# Designing a minibinder against dihydrofolate reductase

The starting design was an 83-residue minibinder modelled against dihydrofolate reductase from Hyphomicrobiales.

Target sequence: MLISLIVAHSANRAIGINGQLPWHIPDDLKYFKAITTGKPIIMGRKTFESIGKPLPERLNIVITTNVDLTIENCLVVNNLETAILEAQNFYKTKGTEQKEIFIIGGAQIFKQSMEFVNRIYITEIHAEYAGDVFFEELRSDDWVEVSRDIHNSENDIIPFSFVLYEKK

Starting binder: MKINLTAEQVAKKIEEIKKAYPNDKEKQAELTLYLGANNPLLTKAEKKDLFQRALDIAEVAPDAEGVYIYAHQQVKPYDKLLQ

Modelled complex:
């Protein structure tokens, strides 16, 4: 079972401002869809609201302390540990070799999940953006970069890289 | 890359996009969004209208998830009740 985290952050490590992505990078949103489709996604309520609807072809798990909240086509739970258990249950009827679940945000959920995460998919955006939520630096003692796909084409208005980290 | 088009020129460009990509709703939505996002000649209200139009197209286009997510963030206020 792989517990993965997927995040895009700016050069100054911003991940959001006022519930929005500070940038528009269509290829990153397509990458996010490609990586997560068919797999459980775990998010906080603020992240669900910023997305606006349950994402198709994925088990959408939303964490909230509001015990009475229900969301159509989502599984609502009240803590991260339960979210991970429900994501694992998704795979109990699947005959797949690779079982991967995704933590997709926001900042508080990312912080809570770090002790469980084995793999981090980072989109590094090579520009500074104003932000009000940030992704913490990864300790090099704990994480190793295993691949880097650099996108610095002259046709792109914002250079970025897709980077994969695995836990040491 | 900034786009320096007036609101009138943007309206004309949108019609050209529809004619160029009549069966590609994802492309129509993405290009409509792009005209608003990178255009300093548009007012805030004009940009929001373009984001809403892109959102409406993306809502009925199953392959336009990224456009939906971005446009939704631009037109919906941050929902503090869900914090």
């Amino acid at each position: 079972m792989l517990i993965s985290l997927i995040v895009a952050h700016s050069a100054n490590r911003a991940i959001g401002i006022n519930g929005q992505l500070p940038w528009h990078i269509p290829d990153d949103l397509k990458y996010f869809k490609a990586i997560t489709t068919g797999k459980p996604i775990i998010m906080g309520r603020k992240t669900f609201e910023s997305i606006g609807k349950p994402l198709p072809e994925r088990l959408n798990i939303v964490i909230t302390t509001n015990v009475d909240l229900t969301i159509e086509n989502c599984l609502v739970v009240n803590n991260l540990e339960t979210a991970i258990l429900e994501a694992q249950n998704f795979y109990k009827t699947k005959g797949t070799e690779q079982k991967e679940i995704f933590i997709i945000g926001g900042a508080q959920i990312f912080k809570q999940s770090m002790e469980f995460v084995n793999r981090i998919y980072i989109t590094e955006i090579h520009a500074e953006y104003a932000g009000d939520v940030f992704f913490e630096e990864l300790r090099s003692d704990d994480w190793v970069e295993v691949s880097r796909d650099i996108h610095n084409s002259e046709n792109d208005i914002i250079p970025f890289s897709f980077v994969l980290y695995e836990k040491k | 890359m900034k786009i320096n088009l007036t609101a009138e020129q943007v309206a004309k460009k949108i019609e050209e996009i529809k004619k160029a990509y009549p069966n590609d709703k994802e492309k129509q939505a993405e290009l409509t969004l792009y005209l608003g996002a990178n255009n300093p000649l548009l007012t805030k209200a004009e940009k929001k209208d373009l984001f809403q139009r892109a959102l409406d197209i993306a809502e009925v286009a199953p392959d336009a998830e990224g456009v939906y997510i971005y446009a939704h963030q631009q037109v919906k206020p941050y929902d503090k009740l869900l914090q």

The binder sat mainly on its fourth helix. Its E65 formed a salt bridge with target R58, while Y68 and H72 lay along the target's S50–K53 stretch. Binder Q73 and Y78 met the target loop spanning N18–L21, and Y70 joined L33, from helix 2, against target H24.

All structures and binding effects described here came from computation, not experiment. Each candidate carried substitutions in the reference, the best design up to that point.

## 1. Q83→W

Q83, the binder's last residue, had no steady target contact. Given Q83→W, the candidate was expected to equal the reference in binding. The tryptophan rested against target R45, but this contact on a presumably mobile tail seemed to add little, and it was not kept.

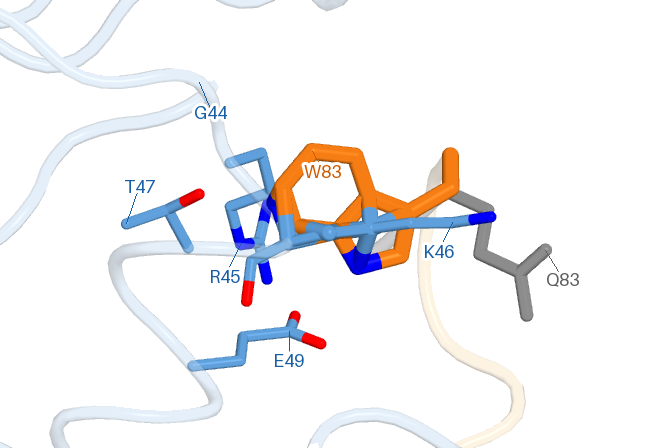
Q83→W near target R45 and E49, with the old side chain gray, the new one orange and target residues blue. Throughout, dashed lines are the polar contacts of just the one model drawn; only those that persist from model to model count as bonds in the text.

## 2. Q73→K and Q74→M

Binder Q73 hydrogen-bonded to target Q20 and the L21 backbone, while Q74 only grazed Q20. With both substitutions, engagement was predicted to be impaired, and the reference stayed. No reliable pose emerged. Losing the Q73 amide may have mattered, but neither change was tested separately.

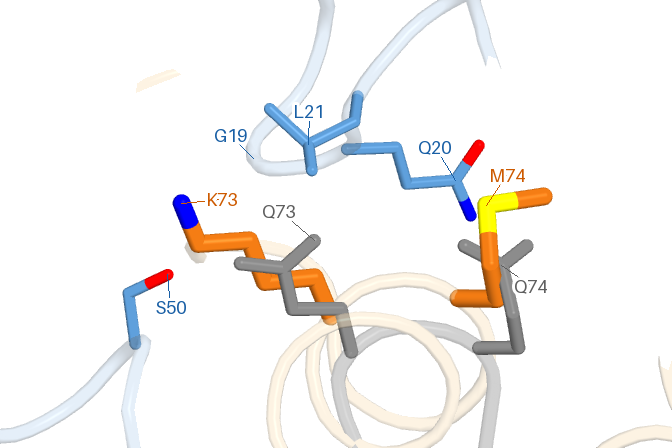
Q73→K and Q74→M beside target G19, Q20, L21 and S50.

## 3. D63→W

D63, in a binder loop, brushed target K33. Taken alone, the D63→W candidate was predicted to bind far less tightly, and was dropped. The complex could not be modelled confidently. So light a contact hardly explains this, though aspartate may have helped shape the loop.

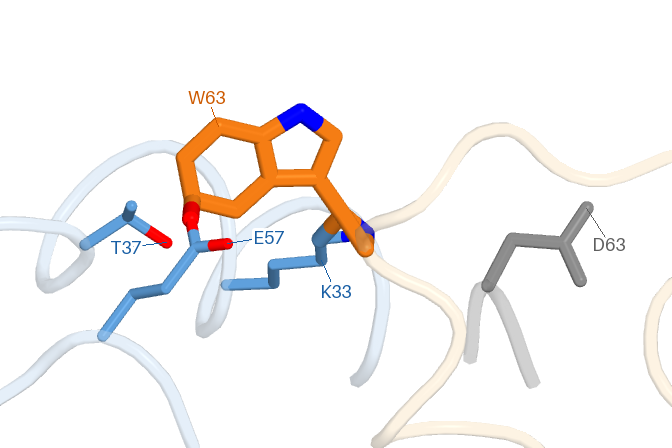
D63→W near target K33, T37 and E57.

## 4. L33→Q

Binder L33 leaned on target H24. Given L33→Q, binding was expected to fall far short of the reference, which was retained. No dependable pose was found, suggesting that a polar amide was a poor replacement for nonpolar surface here.

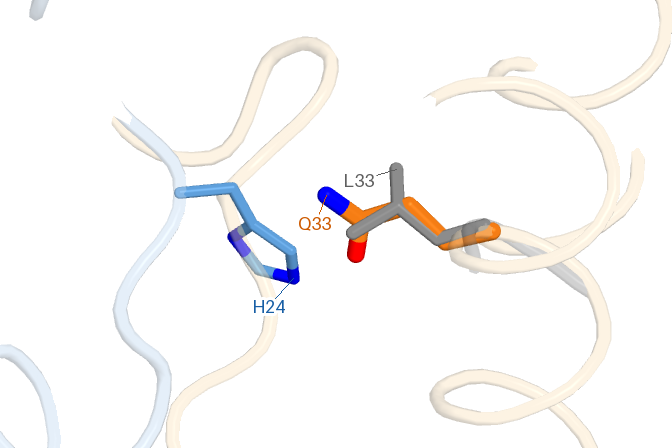
L33→Q by target H24, with the candidate laid onto the earlier design's pose.

## 5. L33→I

The same leucine against target H24 was next exchanged for its isomer. With L33→I, engagement was predicted to be preserved, leaving the reference unchanged. Isoleucine still touched H24, so hydrophobic character probably mattered more than exact branching.

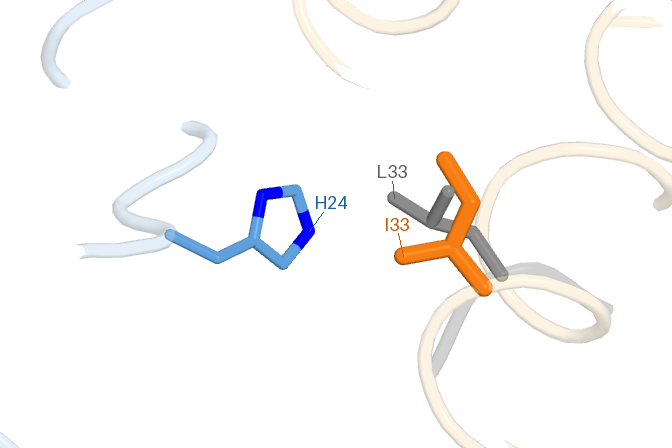
L33→I beside target H24.

## 6. G66→Y

G66, in binder helix 4, scarcely reached target L29. With G66→Y alone, the candidate was predicted to bind more tightly, and it became the reference. The tyrosine lay across target P26, L29 and K30, apparently filling space that glycine had left empty. Binder I69 also gained contact with L29 and Y70 with L21, while the P62 backbone hydrogen-bonded to target K33.

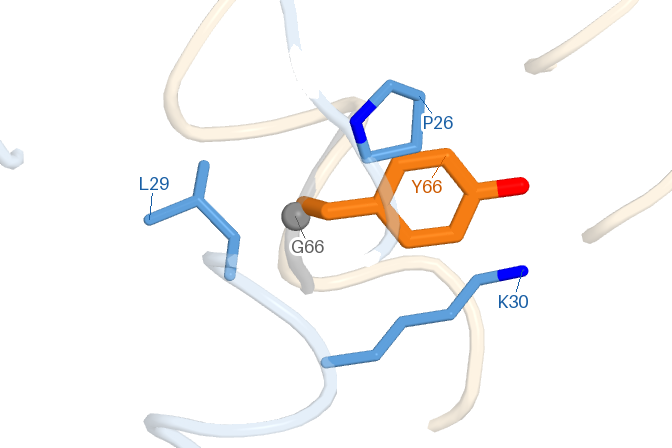
G66→Y facing target P26, L29 and K30.

## 7. L33→Y and G36→A

In helix 2, binder L33 touched target H24, while G36 had no lasting target contact. Given both substitutions, the candidate was expected to surpass the reference in binding, and both were carried forward. Y33 still met H24, and A36 stayed off the interface. An aromatic ring may suit histidine, and alanine generally steadies a helix better than glycine, but their contributions were not separated.

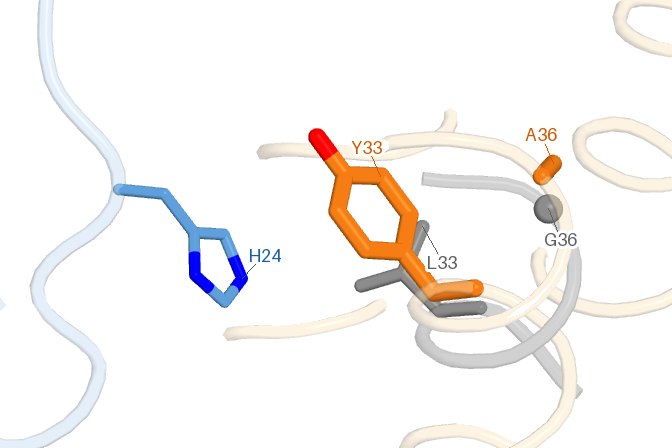
L33→Y and G36→A, shown with target H24.

## 8. Y68→K

Binder Y68 rested on target G52 and K53. With Y68→K, predicted engagement was severely impaired, and the tyrosine stayed. The model gave no trustworthy pose. Lysine removed a broad ring and brought positive charge toward K53, either of which could have been costly.

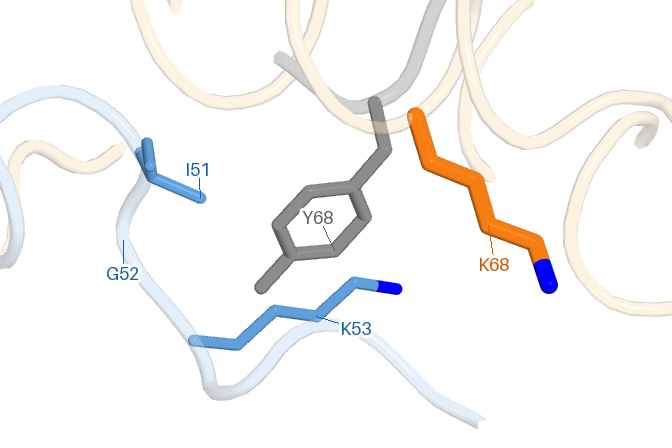
Y68→K beside target I51, G52 and K53.

## 9. Y66→Q

Binder Y66 covered target P26, L29 and K30. Taken by itself, the Y66→Q candidate was expected to bind much less tightly, and was discarded. Its placement on the target was uncertain. A flexible amide probably could not replace tyrosine on this largely nonpolar patch.

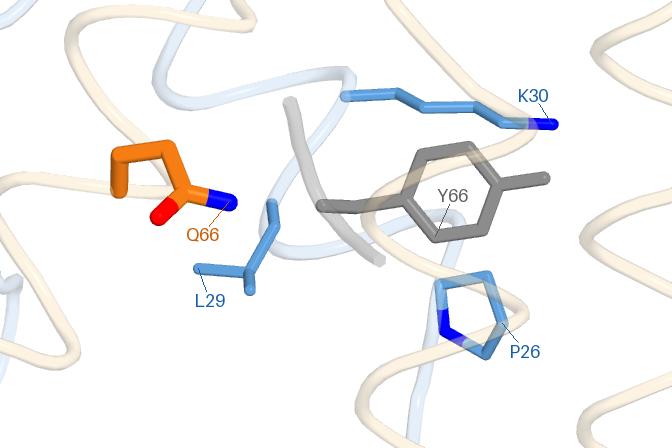
Y66→Q near target P26, L29 and K30, with the candidate laid onto the earlier design's pose.

## 10. Y66→G

This substitution returned the tyrosine over target P26, L29 and K30 to the original glycine. Given Y66→G, binding was expected to fall short of the reference, so Y66 remained. Glycine only skimmed L29, and the bond from binder P62 to target K33 disappeared. New contacts from binder E30 to target H24 and from I69 to target I51 apparently did not compensate.

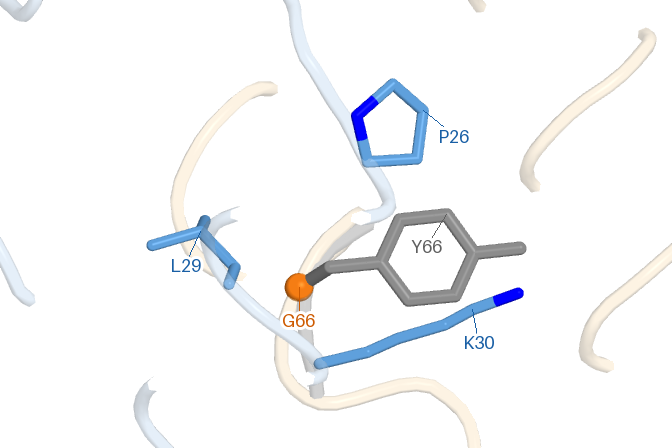
Y66→G facing target P26, L29 and K30.

## 11. Y66→F

Here binder Y66, on the same target patch, lost only its hydroxyl. With Y66→F, engagement was predicted to be greatly impaired, and the reference held. Phenylalanine still touched P26, L29 and K30, and binder Q73 gained a hydrogen bond to target S50. The contacts did not explain the decline.

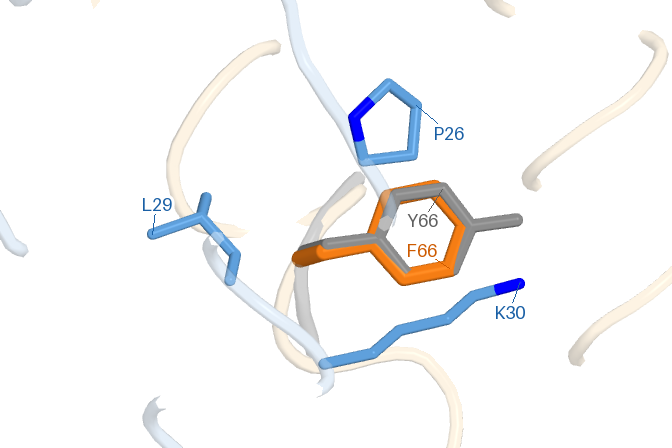
Y66→F against target P26, L29 and K30.

## 12. P77→K

P77, in binder helix 4, made no consistent target contact. Taken alone, the P77→K candidate was predicted to bind more tightly, and it became the reference. Lysine reached target Q20, binder K76 hydrogen-bonded to the target's E49 backbone, and I69 met target I51. Both the longer side chain and the removal of a helix-distorting proline may have helped.

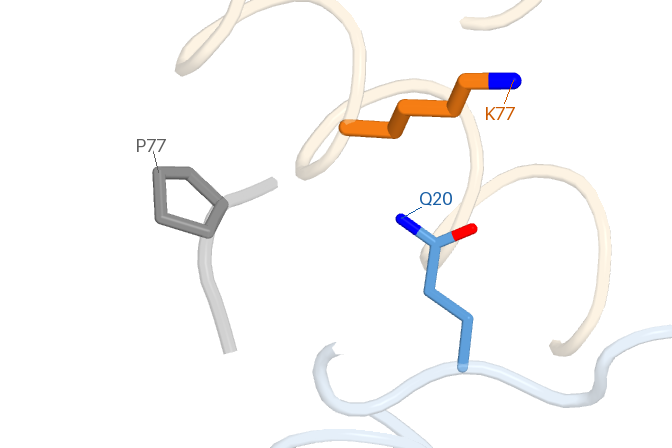
P77→K near target Q20, with the old binder laid onto the new pose.

## 13. E65→W

Binder E65 lay against target K33 and L55 and paired with R58. Given E65→W, binding was expected to fall well below the reference, so glutamate was kept. Tryptophan touched target L29, F32, K33 and L55, and binder Q73 bonded to target S50. However, the salt bridge vanished, as did binder P62's bond to K33 and H72's packing on target S50 and I51. Extra hydrophobic surface seemed a poor trade for the charge pair.

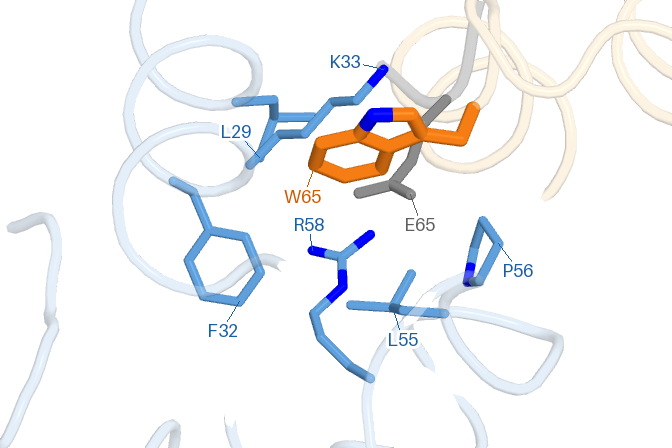
E65→W among target L29, F32, K33, L55 and R58.

## 14. K77→M

Binder K77 rested against target Q20. With K77→M, engagement was predicted to be preserved, and lysine stayed in the reference. Methionine made the same contact, suggesting that positive charge was not what mattered here.

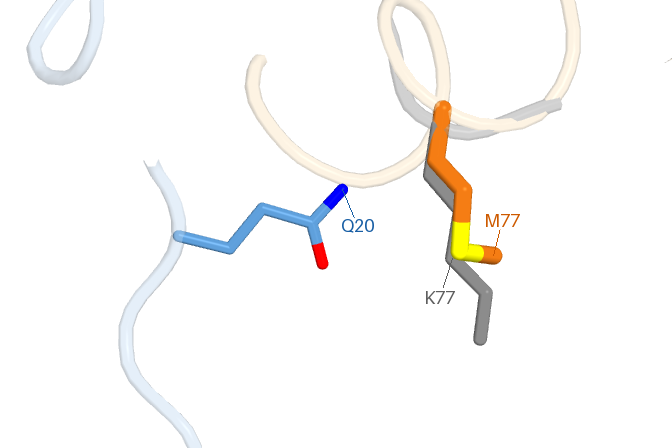
K77→M beside target Q20.

## 15. Q73→T and K76→N

Binder Q73 hydrogen-bonded to target Q20 and the backbones of L21 and S50, while K76 bonded to the E49 backbone. Carrying both substitutions, the candidate was predicted to bind less tightly, and neither was adopted. T73 touched Q20 and S50 without hydrogen bonds, and N76 hardly reached E49. Binder Y68 also lost target G52, and I69 lost I51. The shorter side chains probably lacked reach, though neither could be singled out.

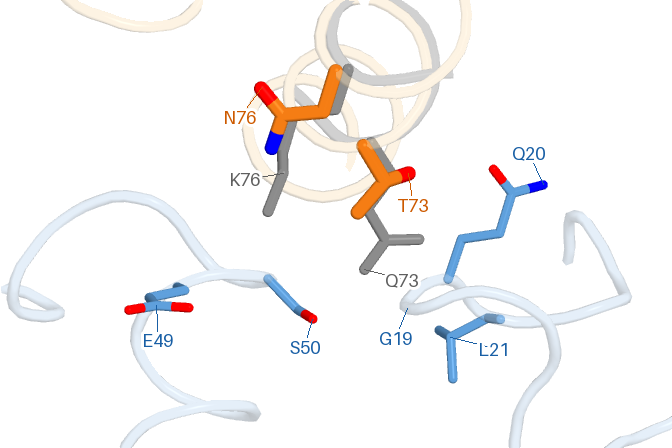
Q73→T and K76→N near target Q20, L21, E49 and S50.

## 16. Y66→F

Binder Y66, still on target P26, L29 and K30, was again replaced by phenylalanine, now with K77 present. Given Y66→F, binding was expected to fall short of the reference, and tyrosine was retained. The ring kept its partners, while binder Y34 gained target H24 and H72 lost its packing on target S50. The repeated decline suggested a role for the hydroxyl, although no hydrogen bond from it to the target was seen.

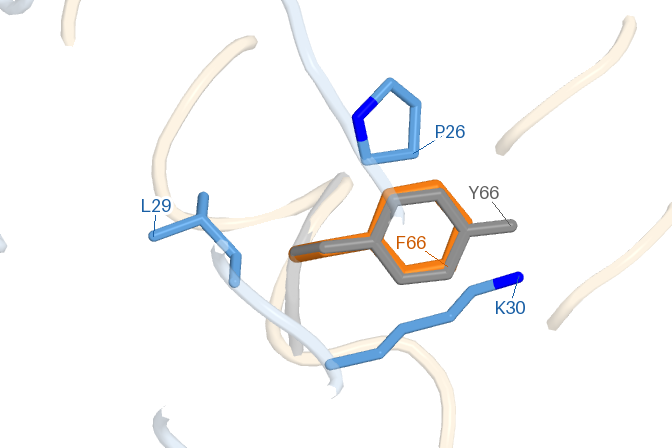
Y66→F beside target P26, L29 and K30.

## 17. E65→D

Binder E65 bridged to target R58 and touched K33 and L55. With E65→D, engagement was predicted to be impaired, and the reference stood. Aspartate instead paired with target K53 and touched P56, while binder H72 lost its packing on target S50. Charge alone seemed insufficient without glutamate's reach to R58.

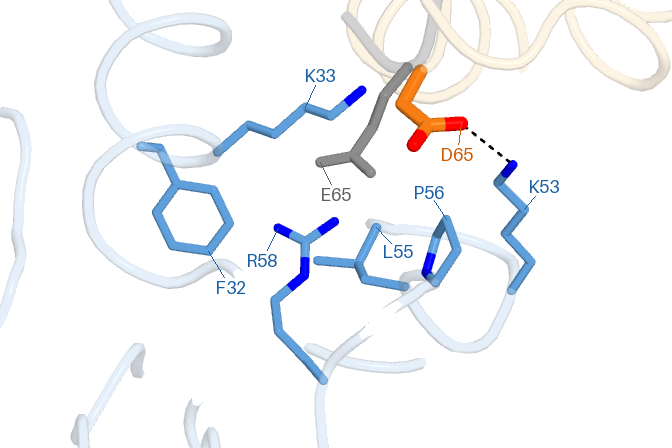
E65→D near target K33, K53, L55, P56 and R58.

## The final design and what the target favors

The best design was candidate 12, carrying L33→Y, G36→A, G66→Y and P77→K. It was predicted to bind far better than the start, with a confidently modelled interface.

Final binder: MKINLTAEQVAKKIEEIKKAYPNDKEKQAELTYYLAANNPLLTKAEKKDLFQRALDIAEVAPDAEYVYIYAHQQVKKYDKLLQ

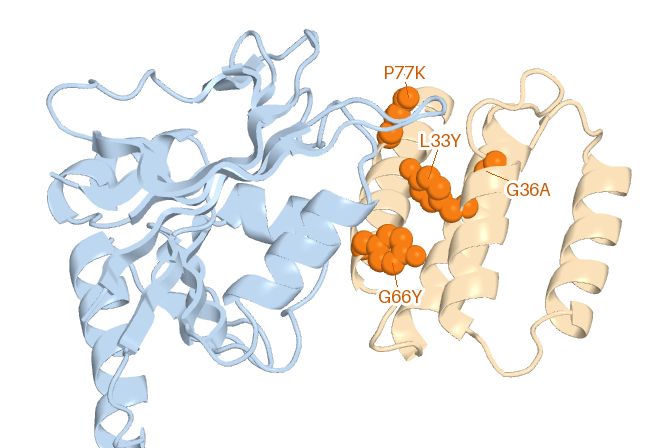
The final complex, with the target pale blue, the binder pale orange and side chains that differ from the start as orange spheres.

The predictions favored a binder whose fourth helix combined aromatic packing with long polar side chains. Tyrosine suited binder position 66, over target P26, L29 and K30, and position 68, against G52 and K53. Position 65 called for glutamate reaching target R58. Position 33 favored a hydrophobic or aromatic side chain against target H24, with tyrosine tested only alongside A36. At 77, lysine and methionine served equally beside target Q20.

Binder Q73 and K76 supplied hydrogen bonds to the target backbone and appeared worth keeping, although they were changed only in paired substitutions. I69, Y70 and H72 completed the modelled interface but were never varied.

The predictions argued against glutamine at 33, tryptophan at 63, tryptophan or aspartate at 65, and lysine at 68. At 66, glycine, glutamine and even phenylalanine were all disfavored.